# Reading a Binding Site Edit by Edit: A Minibinder for Glycerol Dehydratase

The target is glycerol dehydratase from Thermoanaerobacteraceae, in a sequence that may cover only one domain of the enzyme. The site poses a mixed chemical problem. Much of it is greasy, built from leucine, proline, isoleucine and phenylalanine on loops and strand ends, and such a surface rewards nonpolar side chains that cover it. Set among these are an arginine, which carries a positive charge, asparagines, and exposed backbone groups that can hydrogen-bond. A good binder has to satisfy both kinds of surface at once.

The structures and outcomes below are all computed, and no experiment has tested them.

Target sequence: MSKDEIKKPVVLIYCDTIEGTNIYLKKICEGLEEEGVPFQIQQVEKVEDSVEVLAQNASRNSNLGIGIGVLKNGDCALLQRRLPPNLPIQTLRGEKYDPNLYRNIGINAARLAKNLPLVFA

Starting binder, 70 residues: NMTKEEYKEFLESIDFFLKNIAPVEDKKKLEKVKEAAETGDRKKVIKVVKEVIKDSSKESVEFLDRFEKQ

Co-folded model of the target and the binder:
């Protein structure tokens, strides 16, 4: 076995429940996959804070500094660690479900990883 | 009232914004931002950045509005 461990540079996606966020996660992941950027989804226990805090925590734990938070109500946030705390780049509120907007968050997370300008839907 | 360190971090965030969120390539516009940055005045920097990105996407303008309120 190799002694070396290589940390994977991934976008982190934190959610309160994988099953309850599936329809949003599918679209976000389509955006990331289309741009070819690796990501990891993690369910977070005891989500009592806003989706922005979830995204902030994801960005701090990502070695790319890029985090996405998704809640079962459809709230979503994209944040980059280099920005001030609590200043997400994009947010979505679940009462206005548009799958193209969730896909756009995935695209923009990938574009941040590639150091490309963002594109808004 | 900002410290020198806080102002430097503010300017780094503005630089990130102008490269990634509301990209600006016009050298005249960038010079205006640089001149405002030299004043040391956060409000003047925000005002100039708003002017140079006023034709950018709605999302970029809204981001800057939220940034201003920080």
């Amino acid at each position: 076995m190799s002694k070396d461990e290589i940390k994977k540079p991934v976008v982190l996606i934190y959610c309160d429940t994988i099953e309850g966020t599936n329809i949003y996660l599918k679209k976000i992941c389509e955006g990331l996959e289309e741009e070819g950027v690796p990501f990891q989804i993690q369910q977070v226990e005891k989500v009592e804070d806003s989706v922005e805090v979830l995204a902030q925590n994801a960005s701090r734990n990502s070695n790319l500094g890029i985090g996405i938070g998704v809640l079962k109500n459809g709230d979503c946030a994209l944040l980059q660690r280099r920005l001030p705390p609590n200043l997400p780049i994009q947010t979505l509120r679940g009462e206005k479900y548009d799958p193209n907007l969730y896909r756009n968050i995935g695209i923009n997370a990938a574009r941040l990883a590639k150091n490309l300008p963002l594109v808004f839907a | 009232n900002m410290t020198k360190e806080e102002y430097k971090e503010f300017l780094e965030s503005i630089d990130f914004f102008l490269k990634n969120i509301a990209p600006v390539e016009d050298k005249k516009k960038l010079e205006k931002v640089k001149e405002a940055a030299e004043t040391g005045d956060r409000k003047k920097v925000i005002k100039v950045v708003k002017e140079v990105i006023k034709d950018s996407s709605k999302e970029s303008v809204e981001f800057l509005d939220r940034f201003e309120k920080q």

The binder meets the site mainly with its first and fourth helices. On helix 1, Phe16 packs against the target's Gln80, Leu83 and Leu112, while Asn20 hydrogen-bonds to the target's Asn115. On helix 4, Phe63 and Phe67 cover the leucines and prolines of the target's loops, and Arg66 reaches the backbone of Pro88. Each variant below is built on the best design so far, and its edits are kept only if it is predicted to do better.

## Glycine in place of Ser13

Ser13 sits on helix 1, where it lies at the margin of the target's Arg82, Leu83 and Pro84 and makes only slight contact. The edit removes its small polar side chain altogether.

Per the run, glycine in place of Ser13 appears to compromise binding, and by a large margin, so the starting design stays in place. The prediction no longer settles on a trustworthy placement, which leaves no new contacts to read. The lost contacts are too slight to explain so large a drop; one possible reason is that glycine, lacking a side chain, makes a helix more flexible.

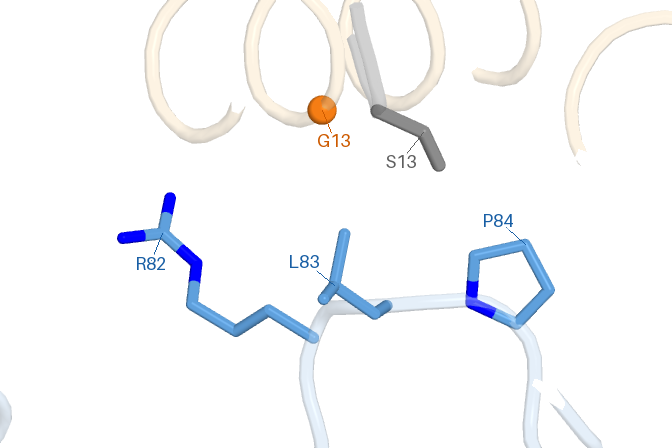
Glycine in place of Ser13, with the old side chain in gray, the new residue in orange and the target's Arg82, Leu83 and Pro84 in blue. Throughout, dashed lines are the polar contacts of just the one model drawn; the description keeps to bonds found in a majority of the models.

## Leucine in place of Arg66

Arg66 is on helix 4, and its side chain hydrogen-bonds to the backbone of the target's Pro88. Leucine is nonpolar and uncharged, so the edit trades a polar reach for a greasy one.

Our model suggests that leucine in place of Arg66 strongly hinders recognition of the target. The edit is dropped. Again the modelled complex has no dependable arrangement. The likely reason is that leucine's side chain cannot hydrogen-bond, so Pro88's backbone loses its partner.

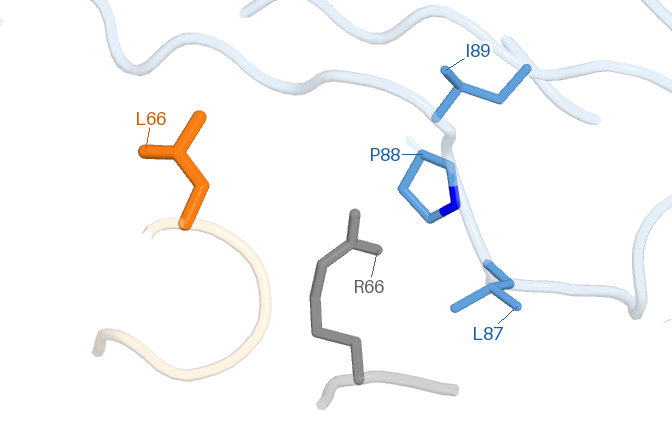
Leucine in place of Arg66, laid onto the earlier design's pose, near the target's Leu87, Pro88 and Ile89.

## Histidine in place of Lys19

Lys19 lies on helix 1 at the edge of the interface, just grazing the target's Pro117. Histidine is shorter and carries an aromatic ring.

If we introduce histidine in place of Lys19, what we will see is steady binding, according to the prediction. With no gain to justify it, the edit is not carried forward. His19 has no lasting contact with the target, and since Lys19 had little to lose, the flat result makes sense.

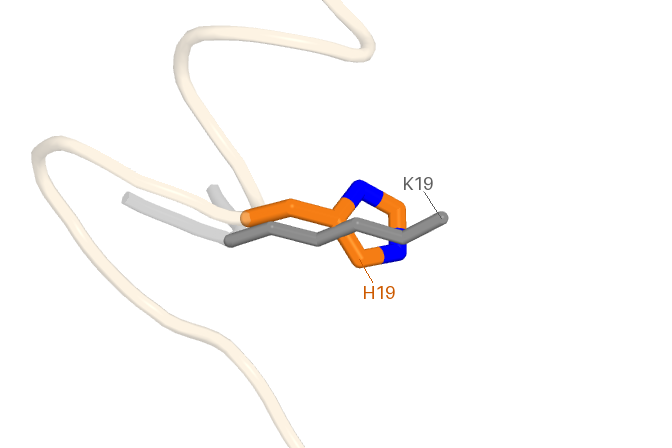
Histidine in place of Lys19, a position with no target residue close enough to be drawn.

## Aspartate in place of Glu12

Glu12, on helix 1, has no steady contact with the target in the best design so far. Aspartate keeps the negative charge on a side chain one carbon shorter.

Aspartate in place of Glu12 leaves the binder a much stronger binder, as modelled, and the edit is carried forward. Asp12 now forms a salt bridge with the target's Arg82, and so does the binder's unedited Asp15. Ser13 packs on Leu83 and Phe16 gains Ile89, although the backbone-to-backbone hydrogen bond between Asn20 and the target's Leu118 disappears. The probable reason is charge: two acids now pair with one arginine.

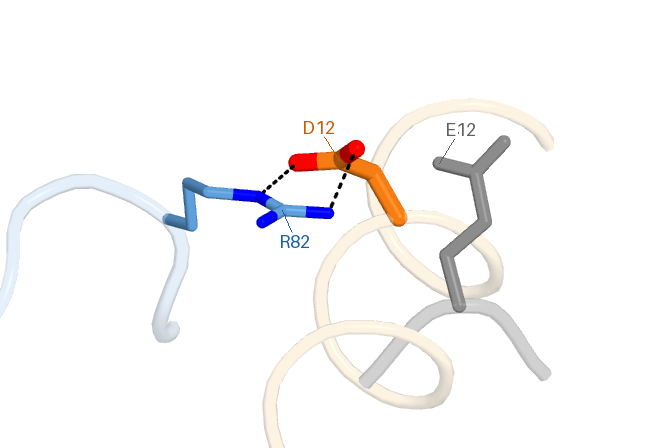
Aspartate in place of Glu12, shown beside the target's Arg82.

## Glutamate in place of Asp12, with glycine in place of Ala22

This variant makes two edits. One returns position 12 on helix 1 to glutamate, where Asp12 holds its salt bridge with the target's Arg82. The other changes Ala22, in the loop after helix 1, which has no steady contact with the target.

The pair, compared with the best design so far, is predicted to reduce affinity for the target substantially, and neither edit is kept. Glu12 makes no steady contact, Asp15 loses its salt bridge as well, and packing by Ser13 and Phe16 thins out. Asn20 regains hydrogen bonds to Asn115 and to the backbone of Leu118, but these do not make up the difference. The lost charge pairing is a likely cause, though the glycine was never tried alone and may share the blame.

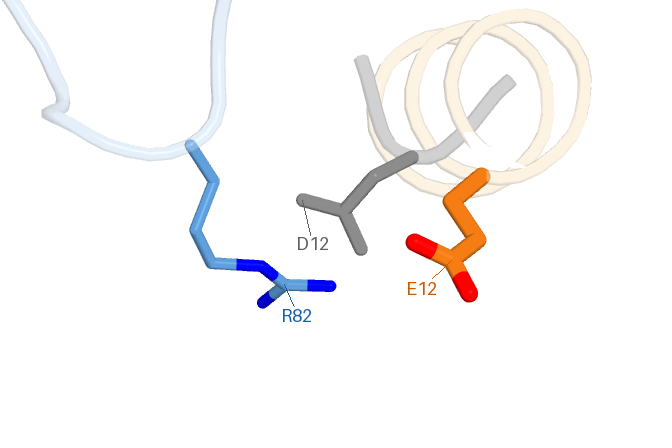
Glutamate in place of Asp12, from the variant that also changes Ala22, with the target's Arg82.

## Methionine in place of Arg66

Position 66 returns, this time with a long, flexible, nonpolar side chain. In the best design so far, Arg66 packs on the target's Leu87 and hydrogen-bonds to the backbone of Pro88.

Probably, methionine in place of Arg66 leaves the binder binding the target far less tightly, and the edit is set aside. No reliable placement emerges from the prediction. Methionine, like leucine, lacks arginine's charge and its capacity for this hydrogen bond, which may be why both fail here.

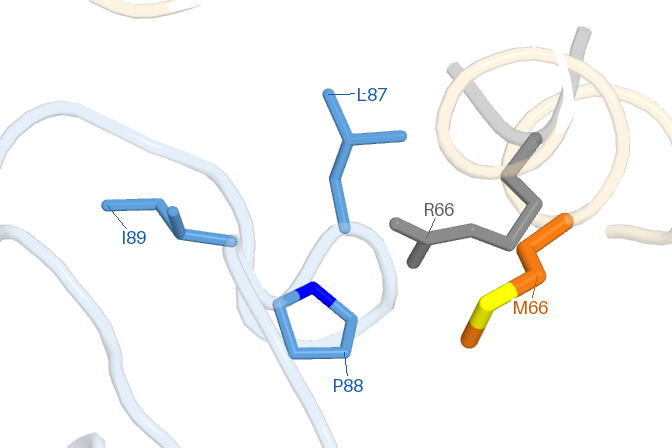
Methionine in place of Arg66, near the target's Leu87, Pro88 and Ile89.

## Tryptophan in place of Phe63

Phe63 is a central greasy residue of helix 4, packed on the target's Leu83, Leu87 and Ile89. Tryptophan is also aromatic but larger, and its ring can hydrogen-bond.

Per the run, tryptophan in place of Phe63 appears to compromise binding heavily, so Phe63 remains. Locally the new residue looks good: it keeps all three packing contacts and adds a hydrogen bond to the backbone of Pro88. The losses come on helix 1, where Asp12 gives up its salt bridge with Arg82 and Ser13 loses its contacts with Arg82 and Leu83. Perhaps the bulkier ring shifts how the binder sits.

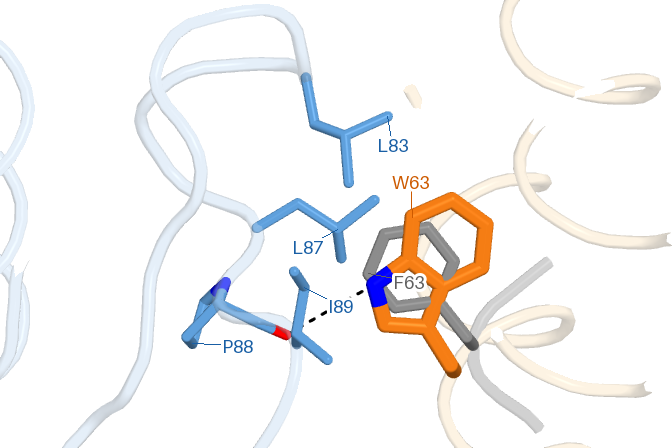
Tryptophan in place of Phe63, with the target's Leu83, Leu87, Pro88 and Ile89.

## Tryptophan in place of Ser57

Ser57 lies in the loop leading into helix 4 and only skims the target's Phe120. The edit puts a very large aromatic side chain where a small polar one was.

Our model suggests that tryptophan in place of Ser57 severely hinders recognition of the target. The best design so far is unchanged. The binder has no well-defined position in the prediction, so the contacts cannot say why; the sheer size of the new side chain is a reasonable suspect.

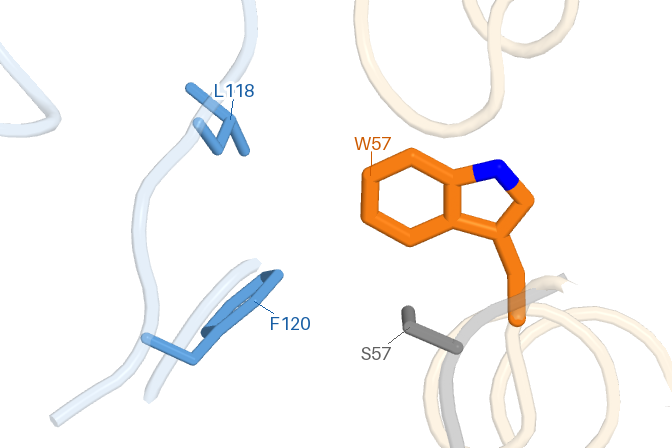
Tryptophan in place of Ser57, laid onto the earlier design's pose, near the target's Leu118 and Phe120.

## Leucine in place of Phe16

Phe16, on helix 1, packs on the target's Gln80, Arg82, Leu83, Ile89 and Leu112. Leucine is still nonpolar, but smaller and without the ring.

If we introduce leucine in place of Phe16, what we will see is tighter binding, by a plain margin in the prediction. The edit is carried forward. Leu16 touches less, keeping Gln80, Arg82 and Leu83 but not Ile89 or Leu112. Meanwhile Asn20 gains hydrogen bonds to Asn115 and to the backbones of Leu116 and Leu118. A smaller side chain may let helix 1 sit where Asn20 can make them.

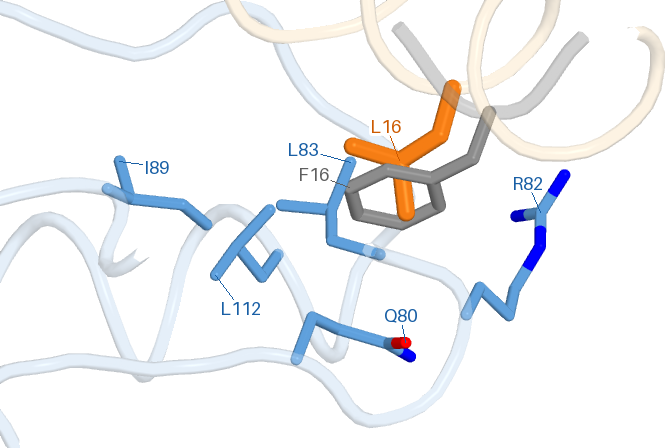
Leucine in place of Phe16, with the target's Gln80, Arg82, Leu83, Ile89 and Leu112.

## Leucine in place of Phe63

The same exchange now comes to helix 4, where Phe63 packs on the target's Leu83, Leu87 and Ile89.

Leucine in place of Phe63 leaves the binder a much weaker binder in the prediction, and it is not kept. Leu63 merely skims Pro88, and the salt bridge between Asp12 and Arg82 is gone too. The smaller side chain probably covers too little of the greasy surface in this pose.

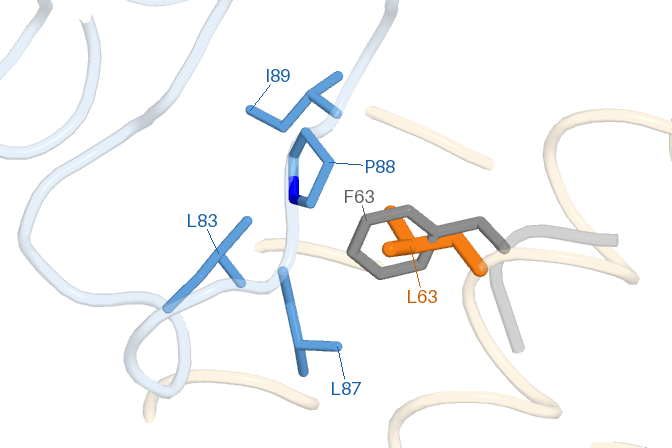
Leucine in place of Phe63, with the target's Leu83, Leu87, Pro88 and Ile89.

## Histidine in place of Asn20

Asn20, near the end of helix 1, is now well occupied. It packs on the target's Leu112 and Leu118, and hydrogen-bonds to Asn115 and to the backbones of Leu116 and Leu118.

Histidine in place of Asn20, compared with the best design so far, is predicted to reduce affinity for the target sharply; Asn20 stays. No confident arrangement survives. Histidine is polar too, but its bulkier ring probably cannot reproduce asparagine's set of contacts.

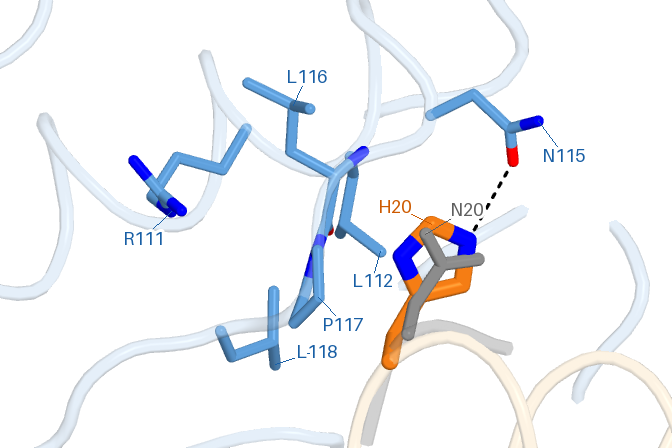
Histidine in place of Asn20, among the target's Arg111, Leu112, Asn115, Leu116, Pro117 and Leu118.

## Serine in place of Leu16

Leu16 packs on the target's Gln80, Arg82 and Leu83. Serine is smaller and polar.

Probably, serine in place of Leu16 leaves the binder binding the target much less tightly, and leucine is retained. The predicted complex loses its definition. Serine offers little nonpolar surface to set against Leu83, a likely reason for the drop.

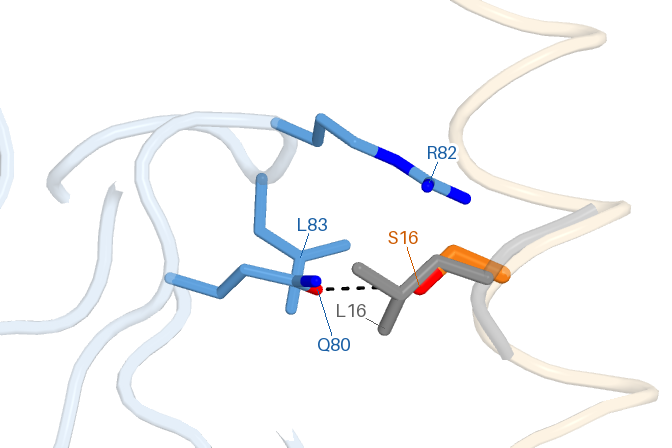
Serine in place of Leu16, with the target's Gln80, Arg82 and Leu83.

## Tryptophan in place of Asp12

Asp12 meets the target's Arg82 twice, through a side-chain salt bridge and a hydrogen bond from its own backbone. Tryptophan is large, aromatic and uncharged.

Per the run, tryptophan in place of Asp12 appears to compromise binding by a wide margin, and the edit goes no further. Trp12 makes only passing contact with Arg82. Without a negative charge it cannot form the salt bridge, which plausibly accounts for much of the loss.

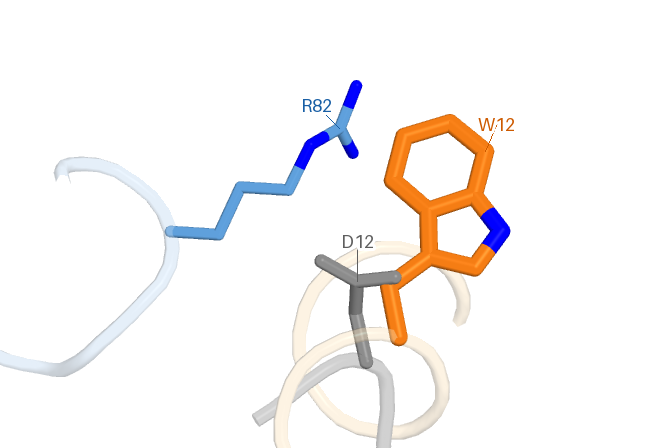
Tryptophan in place of Asp12, beside the target's Arg82.

## Tyrosine in place of Asn20, with serine in place of Glu59

Two edits come together here. Asn20 holds its hydrogen bonds to Asn115, Leu116 and Leu118 and its packing on Leu112 and Leu118; Glu59, on helix 4, packs on the target's Phe120.

Our model suggests that this pair greatly hinders recognition of the target, so both original residues stay. Neither new residue has a trustworthy position. Tyrosine's bulk may well disrupt the asparagine's site, but the two edits are not separated, so the serine could also contribute.

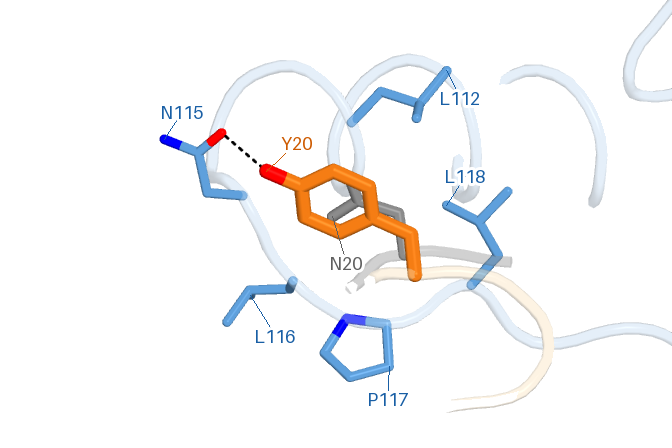
Tyrosine in place of Asn20, from the variant that also changes Glu59, near the target's Leu112, Asn115, Leu116, Pro117 and Leu118.

## Leucine in place of Gln70

Gln70 is the binder's last residue, in the loop after helix 4, and packs on the target's Pro84. Leucine swaps its polar end for a nonpolar one.

If we introduce leucine in place of Gln70, what we will see is steady binding, as far as the prediction can tell. The edit is not adopted. Leu70 keeps Pro84 and adds Leu87, yet this extra greasy contact brings no predicted benefit.

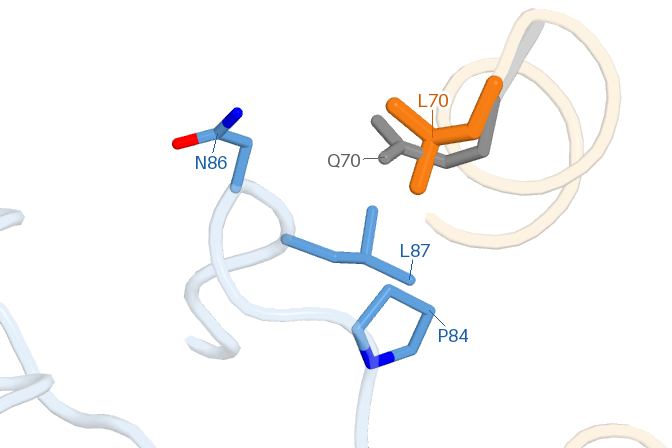
Leucine in place of Gln70, with the target's Pro84, Asn86 and Leu87.

## Proline in place of Ser57, with leucine in place of Phe63

This variant pairs a new edit with one seen before. Ser57, in the loop before helix 4, skims the target's Phe120; Phe63 packs on Leu83, Leu87 and Ile89.

The pair leaves the binder a stronger binder, plainly so in the prediction, and both edits are carried forward. Pro57 still only skims Phe120. Leu63 now packs on Leu87 and Ile89, the binder's Phe17 takes up packing on Leu83, and Gln70 hydrogen-bonds to Asn86. Leucine at 63 does badly without the proline, so the context matters. Proline is rigid and may steady the loop, but it was never tried alone.

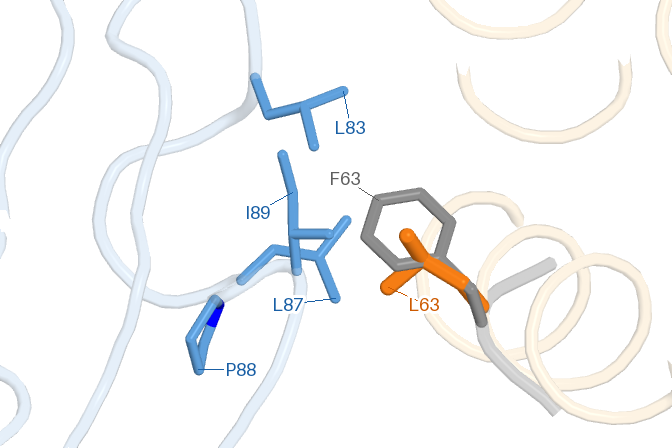
Leucine in place of Phe63, from the variant that also changes Ser57, with the target's Leu83, Leu87, Pro88 and Ile89.

## The overall best design

The last variant is the overall best, predicted to be far better than the start. It carries four edits: Asp12, Leu16, Pro57 and Leu63.

Final binder sequence: NMTKEEYKEFLDSIDLFLKNIAPVEDKKKLEKVKEAAETGDRKKVIKVVKEVIKDSPKESVELLDRFEKQ

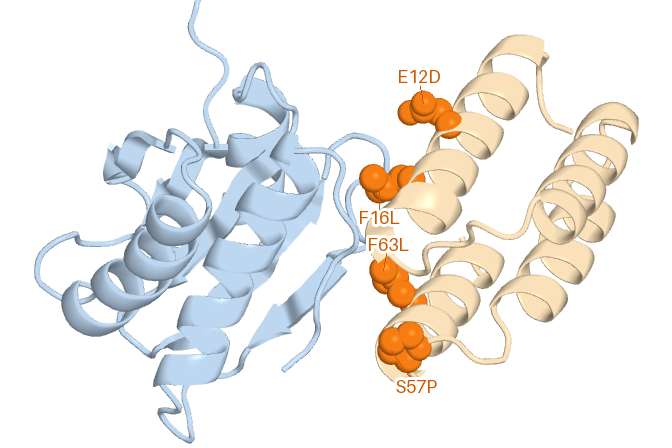
The whole final complex, with the target in pale blue, the binder in pale orange and the side chains that differ from the start as orange spheres.

## What this target wants from a binder

The predictions favor a negative charge facing the target's Arg82, and they are particular about its length: aspartate at position 12 does well, tryptophan does poorly, and glutamate does worse in both comparisons, though one of them included a second edit. Asp15 joins the salt bridge but was never varied.

Position 16 calls for a nonpolar side chain of moderate size. Leucine is favored over phenylalanine, and serine fails. Position 63 also faces greasy surface, but its best residue depends on context: phenylalanine beats tryptophan and leucine when each is tried alone, while leucine succeeds alongside Pro57.

Asn20 and Arg66 are best left alone. Histidine fails at 20, as does tyrosine in a paired variant, and neither leucine nor methionine can replace the arginine. Both positions offer hydrogen bonds that the target's backbone can use, although Arg66 ends up mainly packing on Leu87 in the final design.

Avoid glycine at 13 and tryptophan at 57, even though the original residues there touch little. Positions 19 and 70 look tolerant of the single edits tried. Pro23 and Phe67 pack on the target throughout the story's start and end but were never tested, so their importance remains an open question.